The target is a barstar (barnase inhibitor) domain-containing protein from Actinomycetes.

Target sequence: MASGPDALDRRYGQGVRTDRQGRADQPWQRRWTWNRGILDLWFTGRPTEPNLWARYDRRLRHEWAGVAPAHRQFDVPDQPAGTAFDLDGRFVTDVEGFYCAIGEAINGPGGYFGWNLDALHDRLRGRWGAQAPFRLVWHASAVARQHLVAGYDRHRNAPAVTLDSLLQMFAEHGVEVDLR

Starting minibinder: DQRIHVLRVLFKHKSGDLSKENAGDPDVLRRLREISRQLAAATTEAEAEEAVRAFEEVEAEVARRR

Folding the sequences together gives this model.
Amino acid sequence: MASGPDALDRRYGQGVRTDRQGRADQPWQRRWTWNRGILDLWFTGRPTEPNLWARYDRRLRHEWAGVAPAHRQFDVPDQPAGTAFDLDGRFVTDVEGFYCAIGEAINGPGGYFGWNLDALHDRLRGRWGAQAPFRLVWHASAVARQHLVAGYDRHRNAPAVTLDSLLQMFAEHGVEVDLR
Amino acid sequence: DQRIHVLRVLFKHKSGDLSKENAGDPDVLRRLREISRQLAAATTEAEAEEAVRAFEEVEAEVARRR
């Protein structure tokens, strides 16, 4: 259940202070708060396996999606209008997982298609693997239906992004979603 | 090279989030712009990592103001 500390502690700190005054004197103060495991993967090139992000919590999934554009391939044209993309919904237990999953559905392992709603909106206009109209075949969508539910999202300090709100946004922008 | 590029991409996204969360704080916005210039100018991993640590200091200070 929601027994955790407040969302700000999870977002900005890996436990202890990382400010200037203590940074050099203590072992933990030399750690980045950014996940070195994710960075090390991306430093060596684009991932070649899908769903590597699924092992991470929401904060790290957000970082995964945020770094994904580093290997964007500008030379590759968008798929044709009306293309159907397969979204693997098995691990979409939060909205950050949704962004990771749709990035891989459209652009393959480590692919990017936005990391928040504004960025997703921008991607629907093209030049990042697809442009609306297109079809999204959402496999194992029951996972998102179970987890992306109404309420307050303490991790984001905002109203929760629900499956139905995503479906509405897609419908408004020419994306036909087939829930499986 | 590739490592610096990866750090720049992630910085852009995390800095954007922090800027939105702190839009009413000109000191934070100024520091983020300074870090952006530092990271853009970095030619070594050590220089890029220094910029990332400067960003982490801003994050920590903002978090502590609560």

All structures and outcomes here are model predictions, not experimental results.

The first candidate makes V9T, H13Q and D17E along the binder's first helix. Val9 lies against the target's Val67, Pro69 and Ala70. Binder His13 hydrogen-bonds to the backbone of target Gly66 amid Pro69, Tyr112 and Trp115, while binder Asp17 bonds to target His62 and touches Trp115. The prediction classifies this mutant as strongly affinity-enhancing, and it becomes the current lead. Thr9 and Glu17 keep their predecessors' contacts, and Gln13 retains the backbone bond while adding one to target Tyr112. Binder Gln2 also reaches the target's Trp42 backbone and Phe43. Richer hydrogen bonding may explain the gain, though no single substitution can be credited.

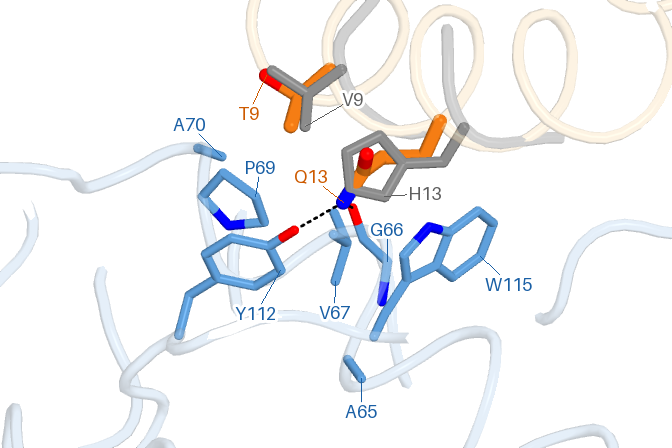
H13Q and V9T, with old side chains gray, new ones orange, and target residues including Gly66, Val67, Tyr112 and Trp115 blue. Only one of the repeated predictions is pictured each time, with dashes for its possible hydrogen bonds; some don't hold up in repeat predictions, and the text doesn't count them.

H5N changes a binder histidine that rests on target Ala70 and hydrogen-bonds to its backbone. Once it is made, the binder is expected to grip more loosely than the current lead does. Asn5 keeps the bond but loses the packing, which suggests that the ring's surface contributes.

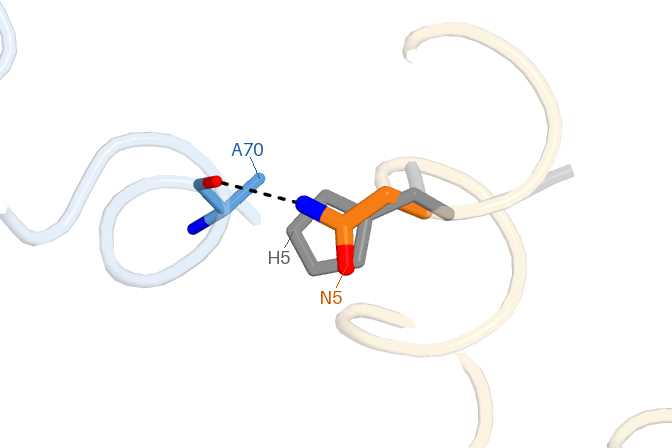
H5N beside target Ala70.

V52K, in the binder's third helix, replaces a valine nestled against target Trp32 and Trp34. The binder bearing it is predicted to engage less tightly than the current lead. Lys52 touches only Trp34, and backbone bonds from binder Gln2 and Glu56 to the target disappear. A long, charged side chain probably covers these aromatic rings less well than compact valine.

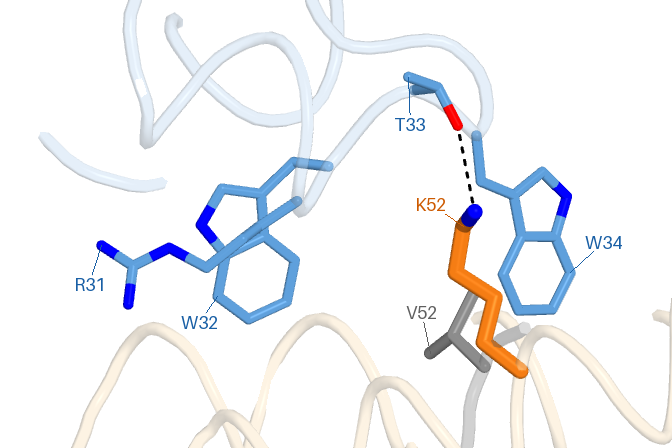
V52K with target Arg31, Trp32, Thr33 and Trp34.

The next candidate combines L10P, F11L and Q13Y. Binder Leu10 sits against target Trp34, Gly66 and Val67, binder Phe11 only grazes Trp34, and binder Gln13 bonds to target Gly66 and Tyr112. On a quick reading of the prediction, the set seems to hurt binding badly. The model cannot place the binder reliably, so there are no contacts to interpret. Proline within a helix is the natural suspect, but this candidate does not isolate it.

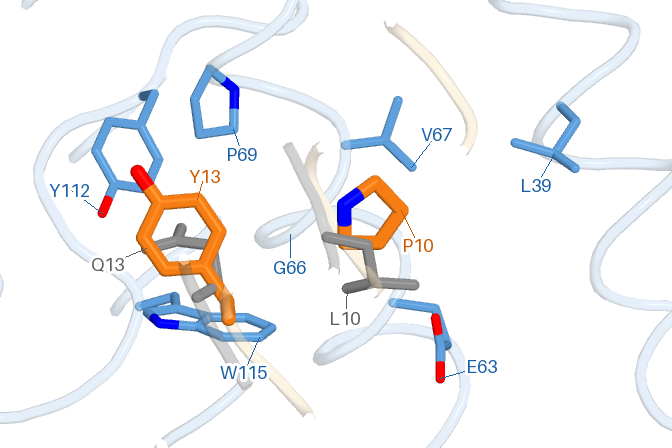
Q13Y and L10P with target Gly66, Val67, Tyr112 and Trp115.

R3S shortens a binder arginine that leans on target Phe43. Next to the current lead, this variant is predicted to bind worse. Ser3 still meets Phe43 and binder Leu7 picks up target Leu39, but binder Gln2 loses its bond to target Trp42. Serine favors helices less than arginine does and may loosen this end of the binder.

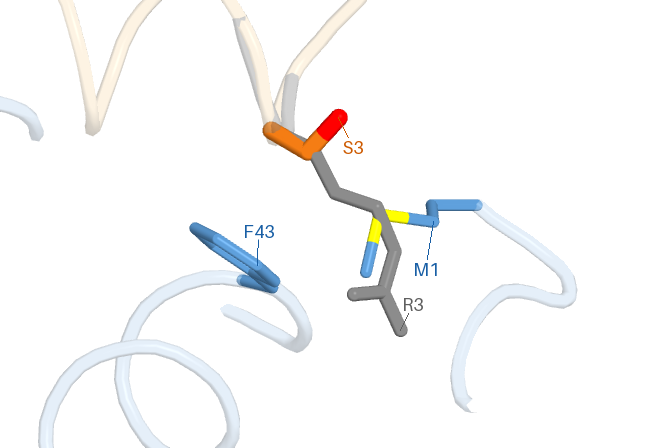
R3S near target Phe43, with the old binder laid onto the new pose.

H5Y returns to the binder histidine that both covers target Ala70 and bonds to it. The computed binding call is a large loss against the current lead. Tyr5 keeps the packing without the bond, and binder Gln2 lets go of target Trp42 and Phe43. Taken with H5N, this suggests that histidine suits the site by offering a small ring and a polar group together.

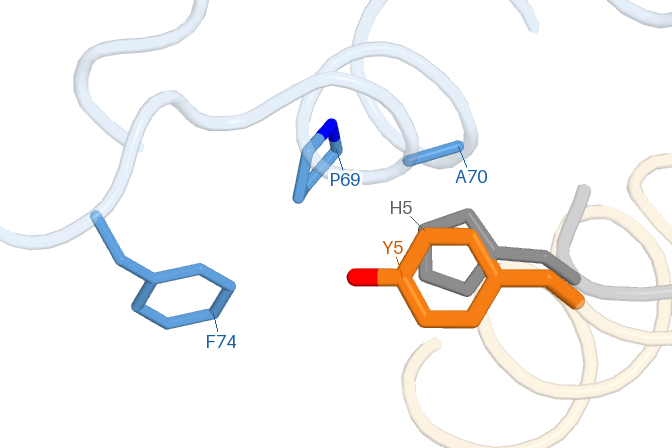
H5Y with target Pro69, Ala70 and Phe74.

L10P now comes alone, replacing the leucine that contacts target Trp34, Gly66 and Val67. Its predicted classification is strongly affinity-reducing relative to the current lead. Again no trustworthy arrangement emerges. Proline lacks both leucine's reach and the amide hydrogen a helix needs, so it could account for the earlier triple's result by itself.

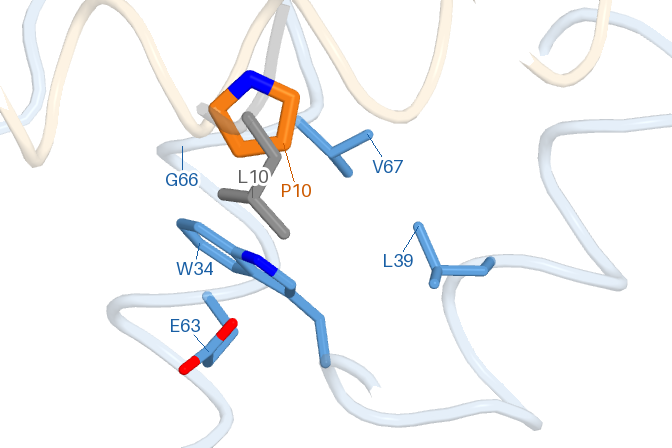
L10P among target Trp34, Leu39, Glu63, Gly66 and Val67.

R3F, K14W and E56K arrive together. Binder Arg3 touches target Phe43, binder Lys14 lies on target Trp34 and forms a salt bridge with Glu63, and binder Glu56 rests on target Trp32 while bonding to Thr33 and the Trp34 backbone. Once these substitutions are made, the modelled grip is far looser than the current lead's. The complex is too uncertain to inspect, and either aromatic bulk or the charge reversal could be responsible.

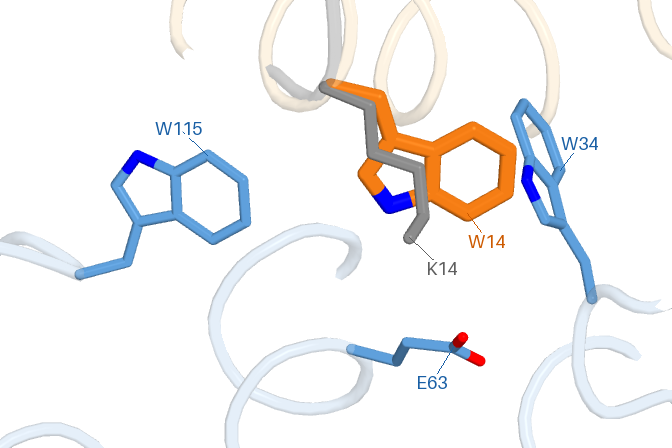
K14W with target Trp34, Glu63 and Trp115, the variant laid onto the earlier design's pose.

R53M alters a third-helix arginine that just brushes target Arg30. The binder bearing it is predicted to engage more tightly, and takes over as the current lead. Met53 settles against target Arg31. A neutral, flexible side chain can plausibly use that arginine's hydrocarbon stem without bringing more positive charge to a basic stretch.

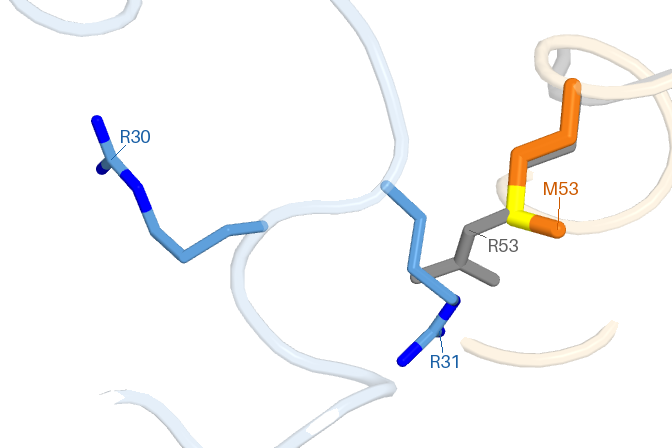
R53M beside target Arg30 and Arg31.

Another candidate makes R3W, V6F and F11Y. Binder Arg3 lies on target Phe43 near the similarly charged Arg36, binder Val6 fits against target Trp42 and Phe43, and binder Phe11 skims target Trp34. At a glance, the trio seems to hurt predicted binding severely compared with the current lead. No dependable binding geometry results. Larger rings may crowd the surface around target Phe43, though their effects cannot be separated.

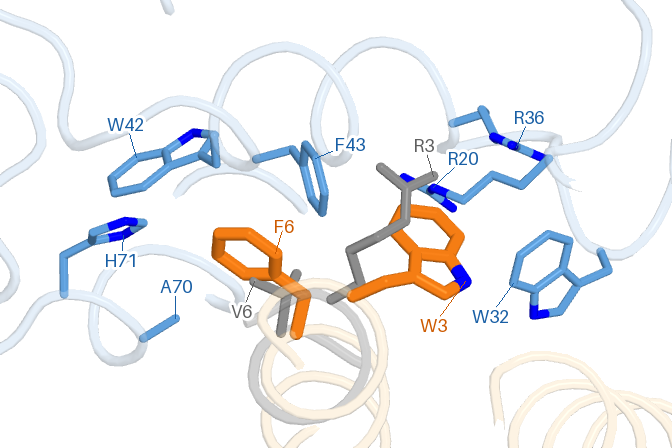
V6F and R3W with target residues including Arg36, Trp42 and Phe43.

S36G falls in the binder's second helix, at a serine with no persistent target contact. Next to the current lead, the variant is computed to bind worse. Gly36 makes no lasting contact either, so the interface does not explain the result. Glycine's flexibility may destabilize the helix.

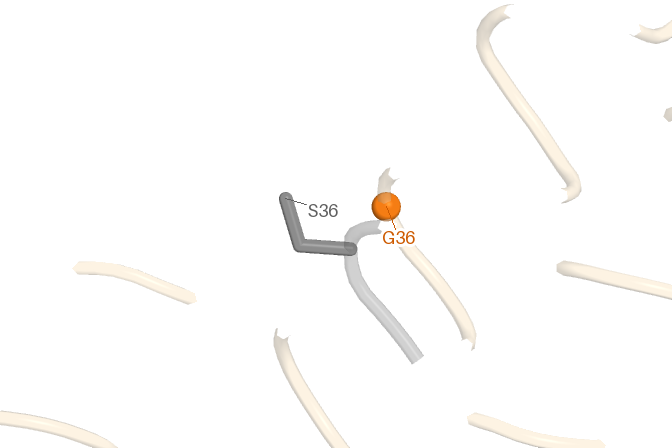
S36G, with no target residue close enough to draw.

E56L replaces the binder glutamate that lies against target Trp32 and Thr33 and hydrogen-bonds to the latter. The predicted binding call is a gain, and the substitution joins the current lead. Leu56 contacts both target Trp32 and Trp34, while binder Lys14 gives up its salt bridge to target Glu63 and meets Trp115. Covering the tryptophans with a nonpolar side chain apparently outweighs the lost polar interactions.

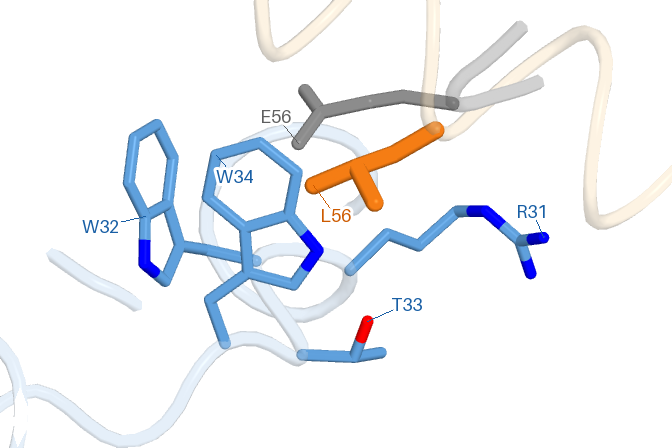
E56L with target Arg31, Trp32, Thr33 and Trp34.

L10A trims the binder leucine seated on target Trp34, Gly66 and Val67. Against the current lead, the model classifies this mutant as strongly affinity-reducing. Ala10 scarcely reaches Val67, the binder shifts, and its Leu7, Lys14 and Glu49 lose contact with target Trp34, Trp115 and Trp32, respectively. Since alanine is comfortable in helices, leucine's bulk itself seems to matter.

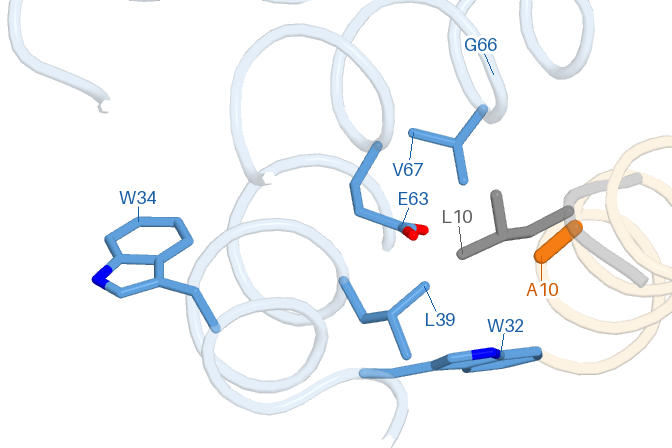
L10A with target residues including Trp34, Gly66 and Val67.

M53D changes the binder methionine, which in the current lead rests on target Trp32. Once it is made, the binder is expected to hold on more loosely. Asp53 hydrogen-bonds to Trp32 instead of lying against it. With both arginine and aspartate trailing methionine, the position appears to prefer nonpolar contact to either charge.

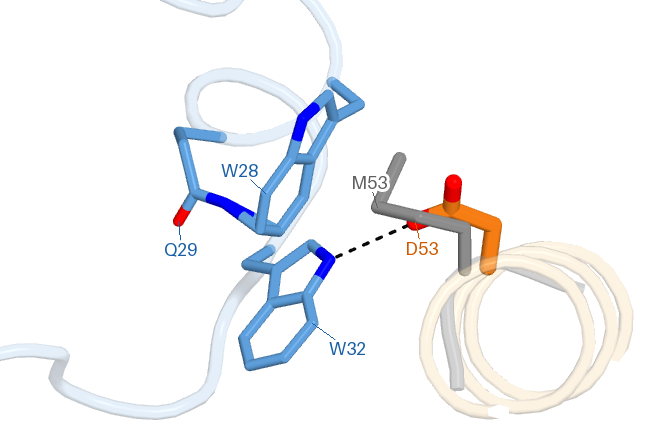
M53D with target Trp28, Gln29 and Trp32.

V6E, E17S and E45R form the next candidate. Binder Val6 contacts target Trp42 and Phe43, binder Glu17 engages target His62 and Trp115, and binder Glu45 has no consistent partner on the target. The binder bearing all three is predicted to engage far less tightly than the current lead. It docks differently, with neither Glu6 nor Ser17 holding a contact and Arg45 near the like charge of target Arg36. Putting a carboxylate against an aromatic patch is one plausible cause among several.

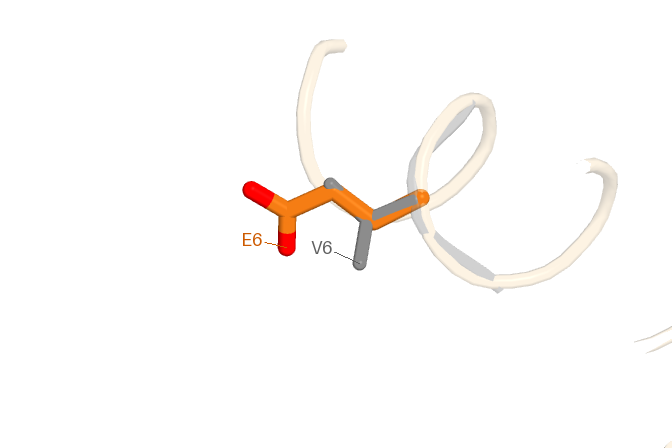
V6E, with the old binder laid onto the new pose and no target residue near enough to draw.

K14F replaces the binder lysine now lying against target Trp34 and Trp115. In brief, it seems to hurt modelled binding greatly relative to the current lead. Phe14 keeps those neighbors and adds target His62 and Glu63, but binder Leu7 loses target Trp34 and binder Leu10 loses target Gly66. The rigid ring may act as a wedge, gaining local contacts at the expense of the helix's seating.

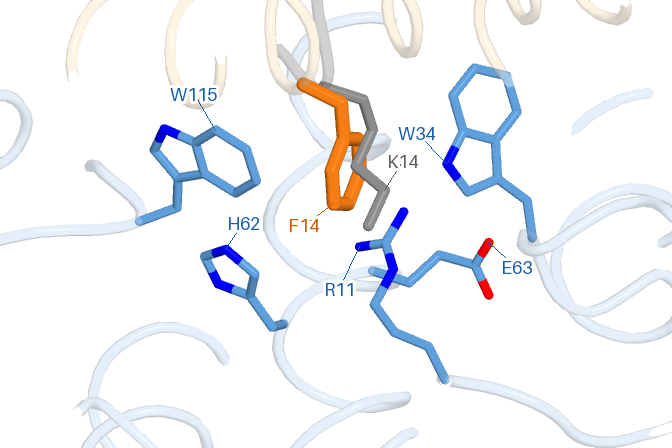
K14F with target Trp34, His62, Glu63 and Trp115.

The best design overall carries V9T, H13Q, D17E, R53M and E56L, and is predicted to bind far better than the start, with a confidently modelled interface.

Final minibinder: DQRIHVLRTLFKQKSGELSKENAGDPDVLRRLREISRQLAAATTEAEAEEAVMAFLEVEAEVARRR

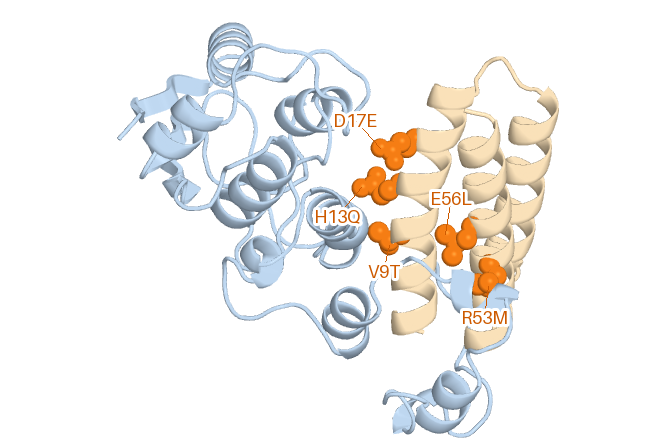
The whole final complex, with the target pale blue, the binder pale orange, and side chains that differ from the start as orange spheres.

The predictions favor a binder that covers this target's aromatic surface with moderately sized nonpolar side chains. On the first helix, that means Val6 against target Trp42 and Phe43, Leu7 against target Trp32, Trp34 and Phe43, and especially Leu10 against target Trp34, Gly66 and Val67. On the third, Val52, Met53, Phe55 and Leu56 gather around target Trp32 and Trp34.

Around this core, the favored binder keeps Arg3, His5 and a flexible Lys14. Its Gln2, Gln13 and Glu17 supply hydrogen bonds and its Lys20 pairs with target Asp118, although Gln13 and Glu17 show their benefit only in combination with Thr9. The predictions argue against proline or alanine at binder position 10, charge at 52 or 53, an aromatic ring at 14 and glycine at 36, and, less certainly, against bulk or charge at 6.